Scientist: The target is pyridoxamine 5'-phosphate oxidase from Hyphomicrobiales: MLTHEMKRLIGEQPLGFLATVTTDGRPSVSPKGTFTVLDDATIAFGEIRSPGSIRNLQTNSQAEVNFVDVFTRKGCRISGTAKIVARGEAEFDTLLARLNTALAPRIRAIVVIAVTKASPLSSPSYDDGVSEESLRKAWTARFRRLQPGEKWAE

The starting binder is a nanobody, numbered sequentially rather than by an antibody scheme: DVQLVESGGGLVQAGGSLRLSCAASGFTSNNNAMYWGRQAPGKGREWVSGIGWNGILTAYASSVKGRFTISRDNAKNTLYLQMNNLKPEDTALYYCAKIETEKKTSSLYWGQGTQVTVSS

Here is the predicted structure of the unmutated complex.
Amino acid sequence: MLTHEMKRLIGEQPLGFLATVTTDGRPSVSPKGTFTVLDDATIAFGEIRSPGSIRNLQTNSQAEVNFVDVFTRKGCRISGTAKIVARGEAEFDTLLARLNTALAPRIRAIVVIAVTKASPLSSPSYDDGVSEESLRKAWTARFRRLQPGEKWAE
Amino acid sequence: DVQLVESGGGLVQAGGSLRLSCAASGFTSNNNAMYWGRQAPGKGREWVSGIGWNGILTAYASSVKGRFTISRDNAKNTLYLQMNNLKPEDTALYYCAKIETEKKTSSLYWGQGTQVTVSS
């Protein structure tokens, strides 16, 4: 289900933007920085300070996550169903170790998403023939200019 | 063979300090997070503290925040836990943990533990 490129992207840039549905049917989007790939059809993240996301998933397990390589502007959209594993449940410690994060002591629950659909995303710039190398170079330069207190050769 | 050996435990009066060490060997990489956990008598294992591979990002359970400090020395392959202002409820067997990801299967390894006993 997940392609090699999708798994590489998630591993390299694990900040995912998680979409959930509120109890009154409205969208809710929250960034999660601890995403990891568990296998070809499963991703997970640790919940630290997003009790709203957990409440939404408890009443509607449908979830969608966007991952984007901010340099190449390639990404993926991953849709799936969430299962919540709370601290104290049998699988929790094994899953927590898989996240490989210093934040482990603060994670109160792990959300495991069984992937039902995964689609690549890309910038419209690729429709115009811009190379990945050119886009990476341009965005690298822009992000360097955005760094506080740094000076770069012009 | 991977090995984690904790040391520095002992008996200490409430309000005192201890410094735990964990010597790691046999791991293929220093690019993984390391952790301290503990288990008090009759209770489940609790995650106490974690530290990222380069020592910058750290995290603590709320029960120890402000009193315990995790650190690591990658040149010595050693993890530390400085425990200050110890309380009787800190009494537990303290374990070091590290992930091994460079083998075919990611695995979490635990040490044998070092006993900390805090008397009132």
């Amino acid at each position: 289900m997940l392609t090699h490129e999708m798994k590489r992207l998630i591993g390299e840039q694990p900040l995912g933007f998680l979409a959930t549905v509120t109890t009154d049917g409205r969208p809710s989007v929250s960034p999660k920085g601890t995403f990891t790939v568990l296998d070809d059809a499963t991703i997970a993240f640790g919940e630290i300070r997003s009790p709203g996301s957990i409440r939404n998933l408890q009443t509607n397990s449908q979830a969608e996550v966007n991952f984007v390589d901010v340099f190449t502007r390639k990404g993926c959209r991953i849709s799936g169903t969430a299962k919540i594993v709370a601290r104290g449940e049998a699988e929790f410690d094994t899953l927590l170790a898989r996240l490989n994060t210093a934040l482990a002591p603060r994670i109160r629950a792990i959300v495991v998403i069984a992937v039902t659909k995964a689609s690549p995303l890309s910038s419209p710039s690729y429709d115009d023939g811009v190379s990945e190398e050119s886009l990476r170079k341009a965005w690298t330069a822009r992000f360097r200019r955005l760094q506080p207190g740094e000076k770069w050769a012009e | 063979d991977v090995q984690l050996v904790e040391s520095g435990g002992g008996l200490v009066q409430a309000g005192g300090s201890l410094r735990l060490s964990c010597a790691a060997s046999g791991f293929t990489s220093n690019n993984n997070a390391m952790y301290w956990g503990r288990q008090a008598p009759g209770k489940g294992r609790e995650w106490v503290s974690g530290i990222g591979w380069n020592g910058i990002l750290t995290a603590y359970a709320s029960s120890v925040k402000g009193r315990f400090t995790i650190s690591r020395d990658n040149a010595k392959n050693t993890l530390y836990l400085q425990m200050n202002n110890l309380k009787p409820e800190d009494t537990a067997l303290y374990y070091c943990a590290k992930i091994e990801t460079e083998k075919k299967t990611s695995s979490l390894y635990w040490g044998q533990g070092t006993q900390v006993t805090v008397s009132s």

Where does it sit?

Colleague: On target residues Asp93 to Arg106, where a loop, Asn100 to Leu103, joins two helical stretches. All three CDRs reach this site, as does framework Trp47. Every structure here, and every gain, loss or tie, is a computational estimate rather than a measurement.

Scientist: If the binder has glutamine in place of Ala33, tryptophan in place of Ile51 and methionine in place of Ala59, does binding suffer?

Colleague: Yes, predicted binding suffers badly. Ala33 sits against target Asn100 and Thr101, and Ala59 against target Leu103 and Pro105. Three larger side chains may crowd the loop, but the candidate has no reliable pose to check.

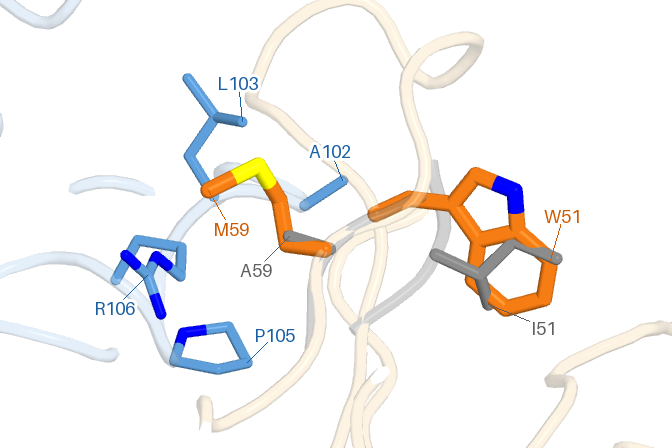
Binder Met59 and Trp51 overlaid on the earlier pose near target Ala102, Leu103 and Pro105, with old side chains gray, new ones orange and target residues blue. In every panel, a dashed line is a polar contact in that particular model; the discussion ignores those that don't recur across predictions.

Scientist: What happens with valine in place of Ile99 and threonine in place of Ser106?

Colleague: Predicted binding improves, making this the best design so far. Valine keeps isoleucine's contact with target Asn100 but loses Ala97. Threonine rests against target Arg98, where serine had no steady partner. Its extra methyl may help, though neither replacement is tested alone.

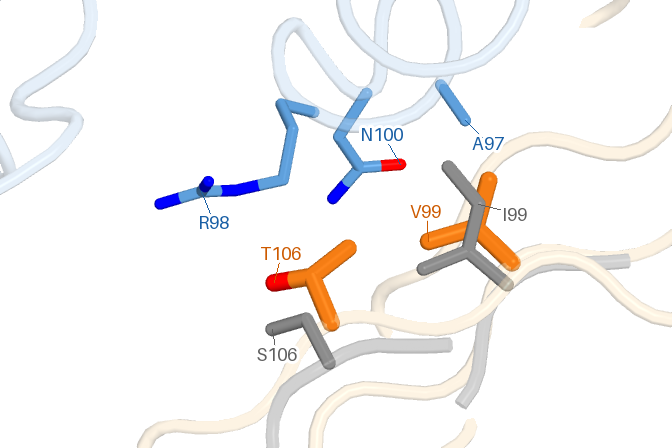
Binder Val99 and Thr106 with target Ala97, Arg98 and Asn100.

Scientist: Should valine in place of Tyr35, with phenylalanine in place of Leu57, be avoided?

Colleague: Yes, computed binding drops sharply, with no dependable pose. Tyr35 hydrogen-bonds to the backbone of target Thr101, which valine's side chain cannot do. Phenylalanine may also fit poorly where leucine meets target Ala102 and Leu103.

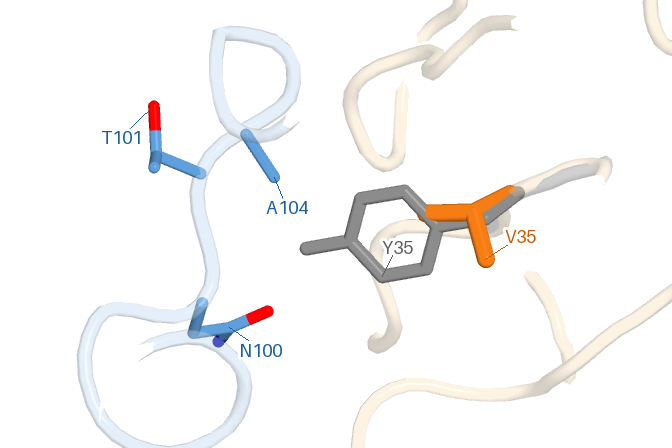
Binder Val35 overlaid on the earlier pose near target Asn100, Thr101 and Ala104.

Scientist: Would glycine in place of Ser107 and phenylalanine in place of Leu108 hurt?

Colleague: No, modelled binding improves, and both carry forward. Leucine touched target Ala97; the larger ring covers Leu96 too, plausibly burying more hydrophobic surface. Glycine only grazes target Ala97. Binder Tyr35 gains contact with target Ala102 and Pro105, while binder Trp47 lets go of target Asp93 and Leu96.

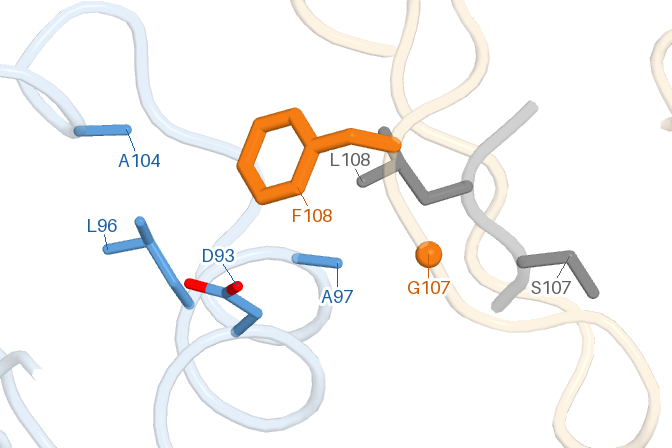
Binder Phe108 and Gly107 with target Asp93, Leu96, Ala97 and Ala104.

Scientist: What happens with asparagine in place of Ala33 and serine in place of Gly52?

Colleague: Predicted binding is roughly unchanged, so neither is kept. Position 33 still hydrogen-bonds to target Asn100 but leaves Thr101, and serine, like glycine, only brushes target Ala102. Binder Trp47 regains target Leu96, while binder Asn32 and Thr101 lose target Asn100.

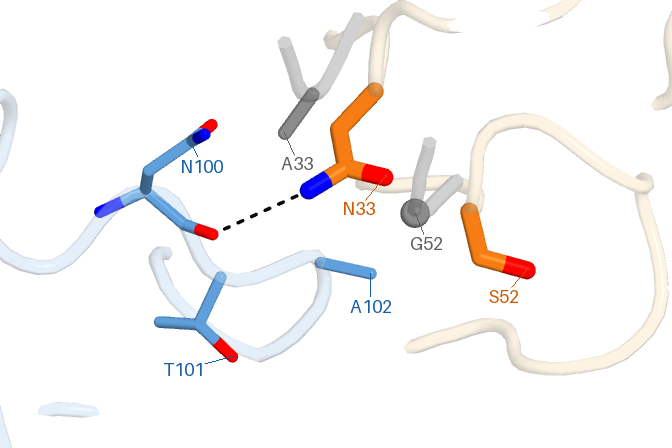
Binder Asn33 and Ser52 with target Asn100, Thr101 and Ala102.

Scientist: Should we avoid leucine in place of Ile51 with arginine in place of Gly52?

Colleague: Yes, expected binding drops. Position 51 stays marginal. Arginine adds a hydrogen bond to the backbone of target Asn100, but binder Tyr35 loses target Ala102 and Pro105. Accommodating the long side chain may cost more than its bond returns.

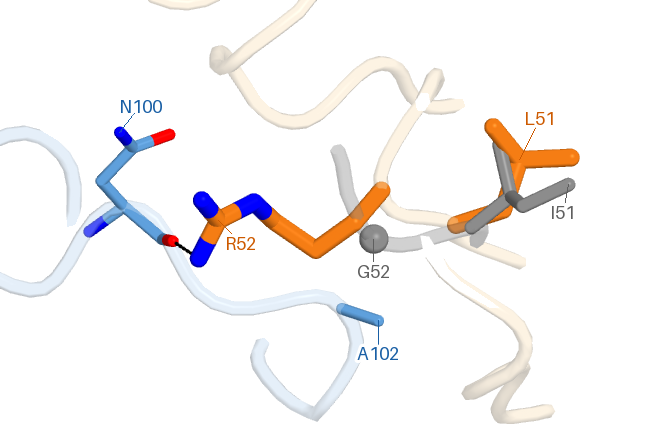
Binder Arg52 and Leu51 with target Asn100 and Ala102.

Scientist: With glutamate in place of Asn32 and arginine in place of Tyr35, does binding suffer?

Colleague: Yes, severely in the prediction, and no trustworthy pose emerges. Asn32 hydrogen-bonds to target Asn100, and Tyr35 lies against target Thr101, Ala102, Ala104 and Pro105. That largely nonpolar patch probably suits a ring better than a charge.

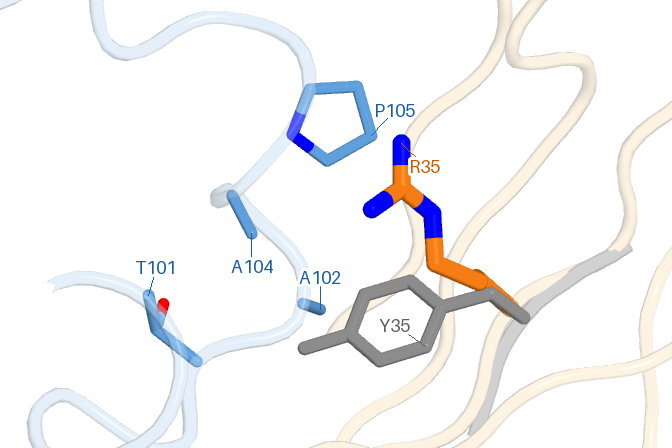
Binder Arg35 overlaid on the earlier pose near target Thr101, Ala102, Ala104 and Pro105.

Scientist: What about leucine in place of Gly50 and histidine in place of the binder's Thr101?

Colleague: Computed binding gets much weaker. Gly50 skims target Ala102, perhaps leaving no room for leucine, and histidine changes a contact with target Asn100. Without a credible pose, the cause stays open.

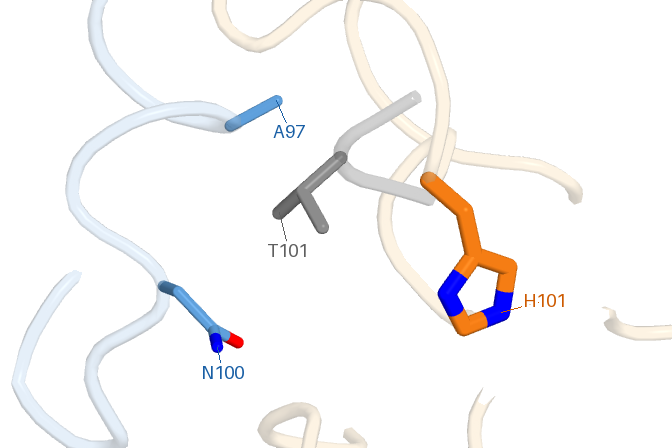
Binder His101 overlaid on the earlier pose near target Ala97 and Asn100.

Scientist: Should tryptophan in place of Tyr35, with lysine in place of Val99, be avoided?

Colleague: Yes, predicted binding falls steeply, and the placement is uncertain. Tryptophan is bulkier and lacks tyrosine's hydroxyl, while lysine puts a charge where valine now touches target Ala97. Either could be responsible.

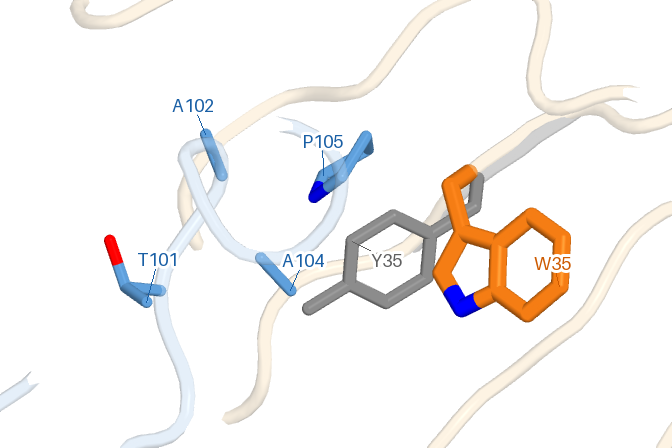
Binder Trp35 overlaid on the earlier pose near target Thr101, Ala102, Ala104 and Pro105.

Scientist: Would serine in place of Asn32 and phenylalanine in place of Tyr35 weaken binding?

Colleague: Yes, modelled binding suffers greatly. Phenylalanine keeps the ring's packing but loses the bond to target Thr101, and serine hardly reaches target Asn100, which binder Thr101 also releases. This suggests the ring's packing cannot make up for those losses.

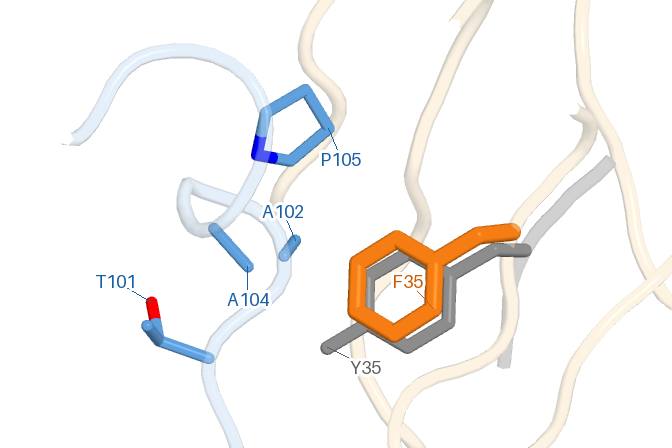
Binder Phe35 with target Thr101, Ala102, Ala104 and Pro105.

Scientist: What happens with tyrosine in place of Asn32, asparagine in place of Ala33 and serine in place of Thr106?

Colleague: Predicted binding weakens. Asn33 hydrogen-bonds to target Asn100 and serine still touches target Arg98, but tyrosine finds no steady partner. Losing Asn32's bond may contribute, although the earlier Asn33 candidate loses it and holds level.

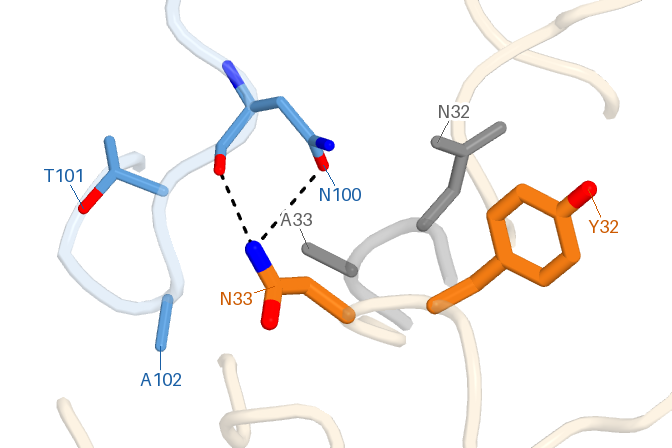
Binder Asn33 and Tyr32 with target Asn100, Thr101 and Ala102.

Scientist: Should we avoid combining aspartate in place of Asn32, phenylalanine in place of Tyr35 and alanine in place of Gly107?

Colleague: Yes, computed binding drops, though less than with the other Phe35 candidate. Aspartate preserves the bond to target Asn100, and alanine only grazes target Ala97. The bond to target Thr101 is again missing, suggesting tyrosine's hydroxyl matters.

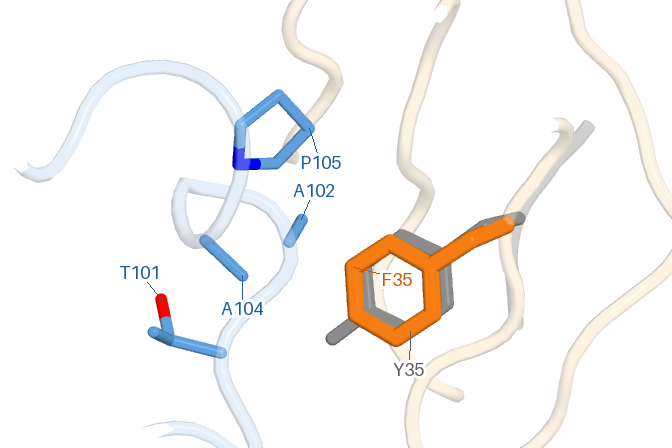
Binder Phe35 beside target Thr101, Ala102, Ala104 and Pro105.

Scientist: With tyrosine in place of Gly50 and valine in place of Ile51, would binding suffer?

Colleague: Yes, a large loss is predicted, with no convincing pose. Both original residues merely skim target Ala102, so lost contacts explain little. A ring replacing glycine may simply not fit.

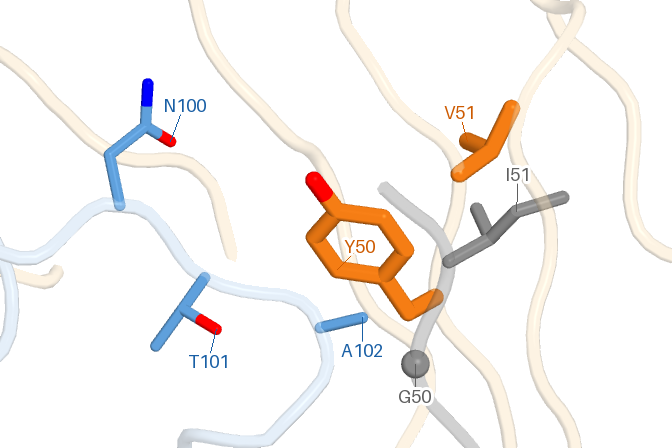
Binder Tyr50 and Val51 with target Asn100, Thr101 and Ala102.

Scientist: What if we go with arginine in place of Tyr35 and lysine in place of Gly50?

Colleague: Expected binding gets far weaker, and the pose is unresolved. The tyrosine ring is gone, and two long, positive side chains would probably be poorly accommodated near target Ala102.

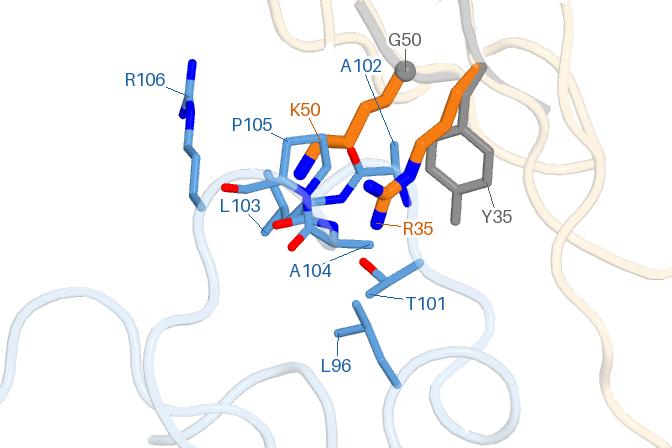
Binder Arg35 and Lys50 overlaid on the earlier pose near target Leu96 and Thr101 through Arg106.

Scientist: Should asparagine in place of Leu57, with threonine in place of Val99, be avoided?

Colleague: Yes, predicted binding drops. Asparagine gives up leucine's hydrophobic packing against target Ala102 and Leu103. Threonine keeps target Ala97 and hydrogen-bonds to Asn100, but binder Asn32 loses that same partner, so the new bond looks like a trade.

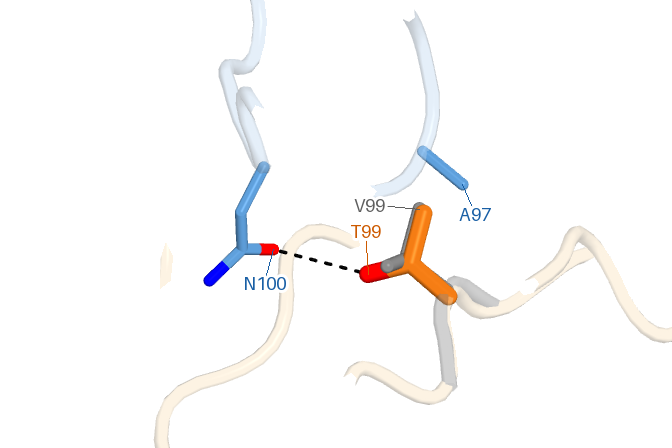
Binder Thr99 with target Ala97 and Asn100.

Scientist: Would isoleucine in place of Val99, alanine in place of Thr106 and tyrosine in place of Phe108 hurt?

Colleague: Yes, modelled binding suffers heavily, leaving no reliable pose. Alanine may fall short of target Arg98, and tyrosine brings a hydroxyl toward nonpolar target Leu96 and Ala97. Isoleucine is tolerated in the starting design but could fit differently here.

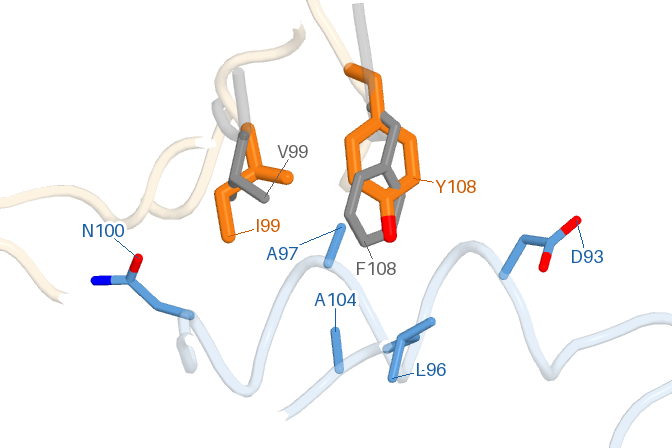
Binder Tyr108 and Ile99 overlaid on the earlier pose near target Leu96, Ala97 and Asn100.

Scientist: What happens with aspartate in place of Gly52, leucine in place of Ala59 and leucine in place of the binder's Thr101?

Colleague: Predicted binding improves, and all three are kept. Aspartate hydrogen-bonds to the backbone of target Ala102, which glycine only brushed. Leu59 lies against target Leu103, Pro105 and Arg106, where alanine's contact had become faint. Leu101 retains target Asn100, and binder Phe108 gains target Ala104. No single replacement can take the credit.

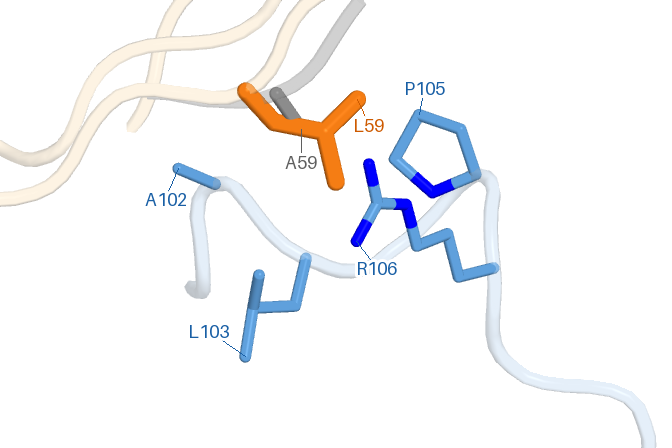
Binder Leu59 with target Ala102, Leu103, Pro105 and Arg106.

Scientist: Which design is best overall?

Colleague: That last candidate, predicted to bind far better than the start, with moderate confidence in its interface. It carries Asp52, Leu59, Val99, Leu101, Thr106, Gly107 and Phe108: DVQLVESGGGLVQAGGSLRLSCAASGFTSNNNAMYWGRQAPGKGREWVSGIDWNGILTLYASSVKGRFTISRDNAKNTLYLQMNNLKPEDTALYYCAKVELEKKTTGFYWGQGTQVTVSS

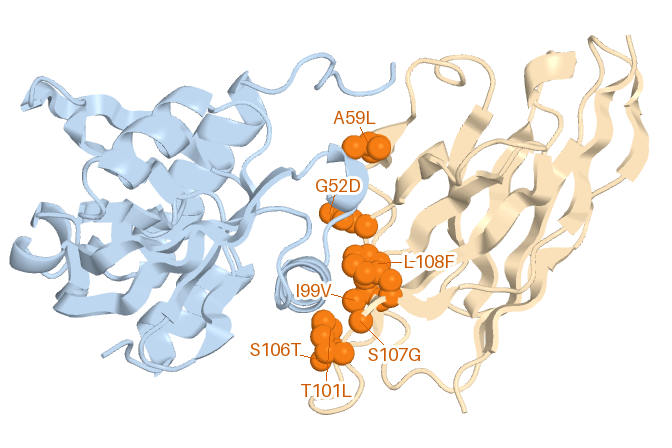
The final complex, target pale blue and binder pale orange, with side chains that differ from the start as orange spheres.

Scientist: So what does this target want from a binder?

Colleague: The predictions favor hydrogen bonds to its loop, surrounded by hydrophobic packing. Binder Asn32 and the backbone of Ala33 hold target Asn100, while binder Tyr35 and Asp52 bond to the backbone of target Thr101 and Ala102. Binder leucines 57 and 59 cover target Ala102, Leu103 and Pro105, and nonpolar Val99 and Phe108 cover the target helix around Leu96 and Ala97. Binder Leu101 and Thr106 add packing against target Asn100 and Arg98.

They disfavor replacing binder Tyr35, putting bulk at Gly50, and bringing charged or polar groups onto the nonpolar patches. Since replacements always come in groups, these preferences for individual positions remain inferences.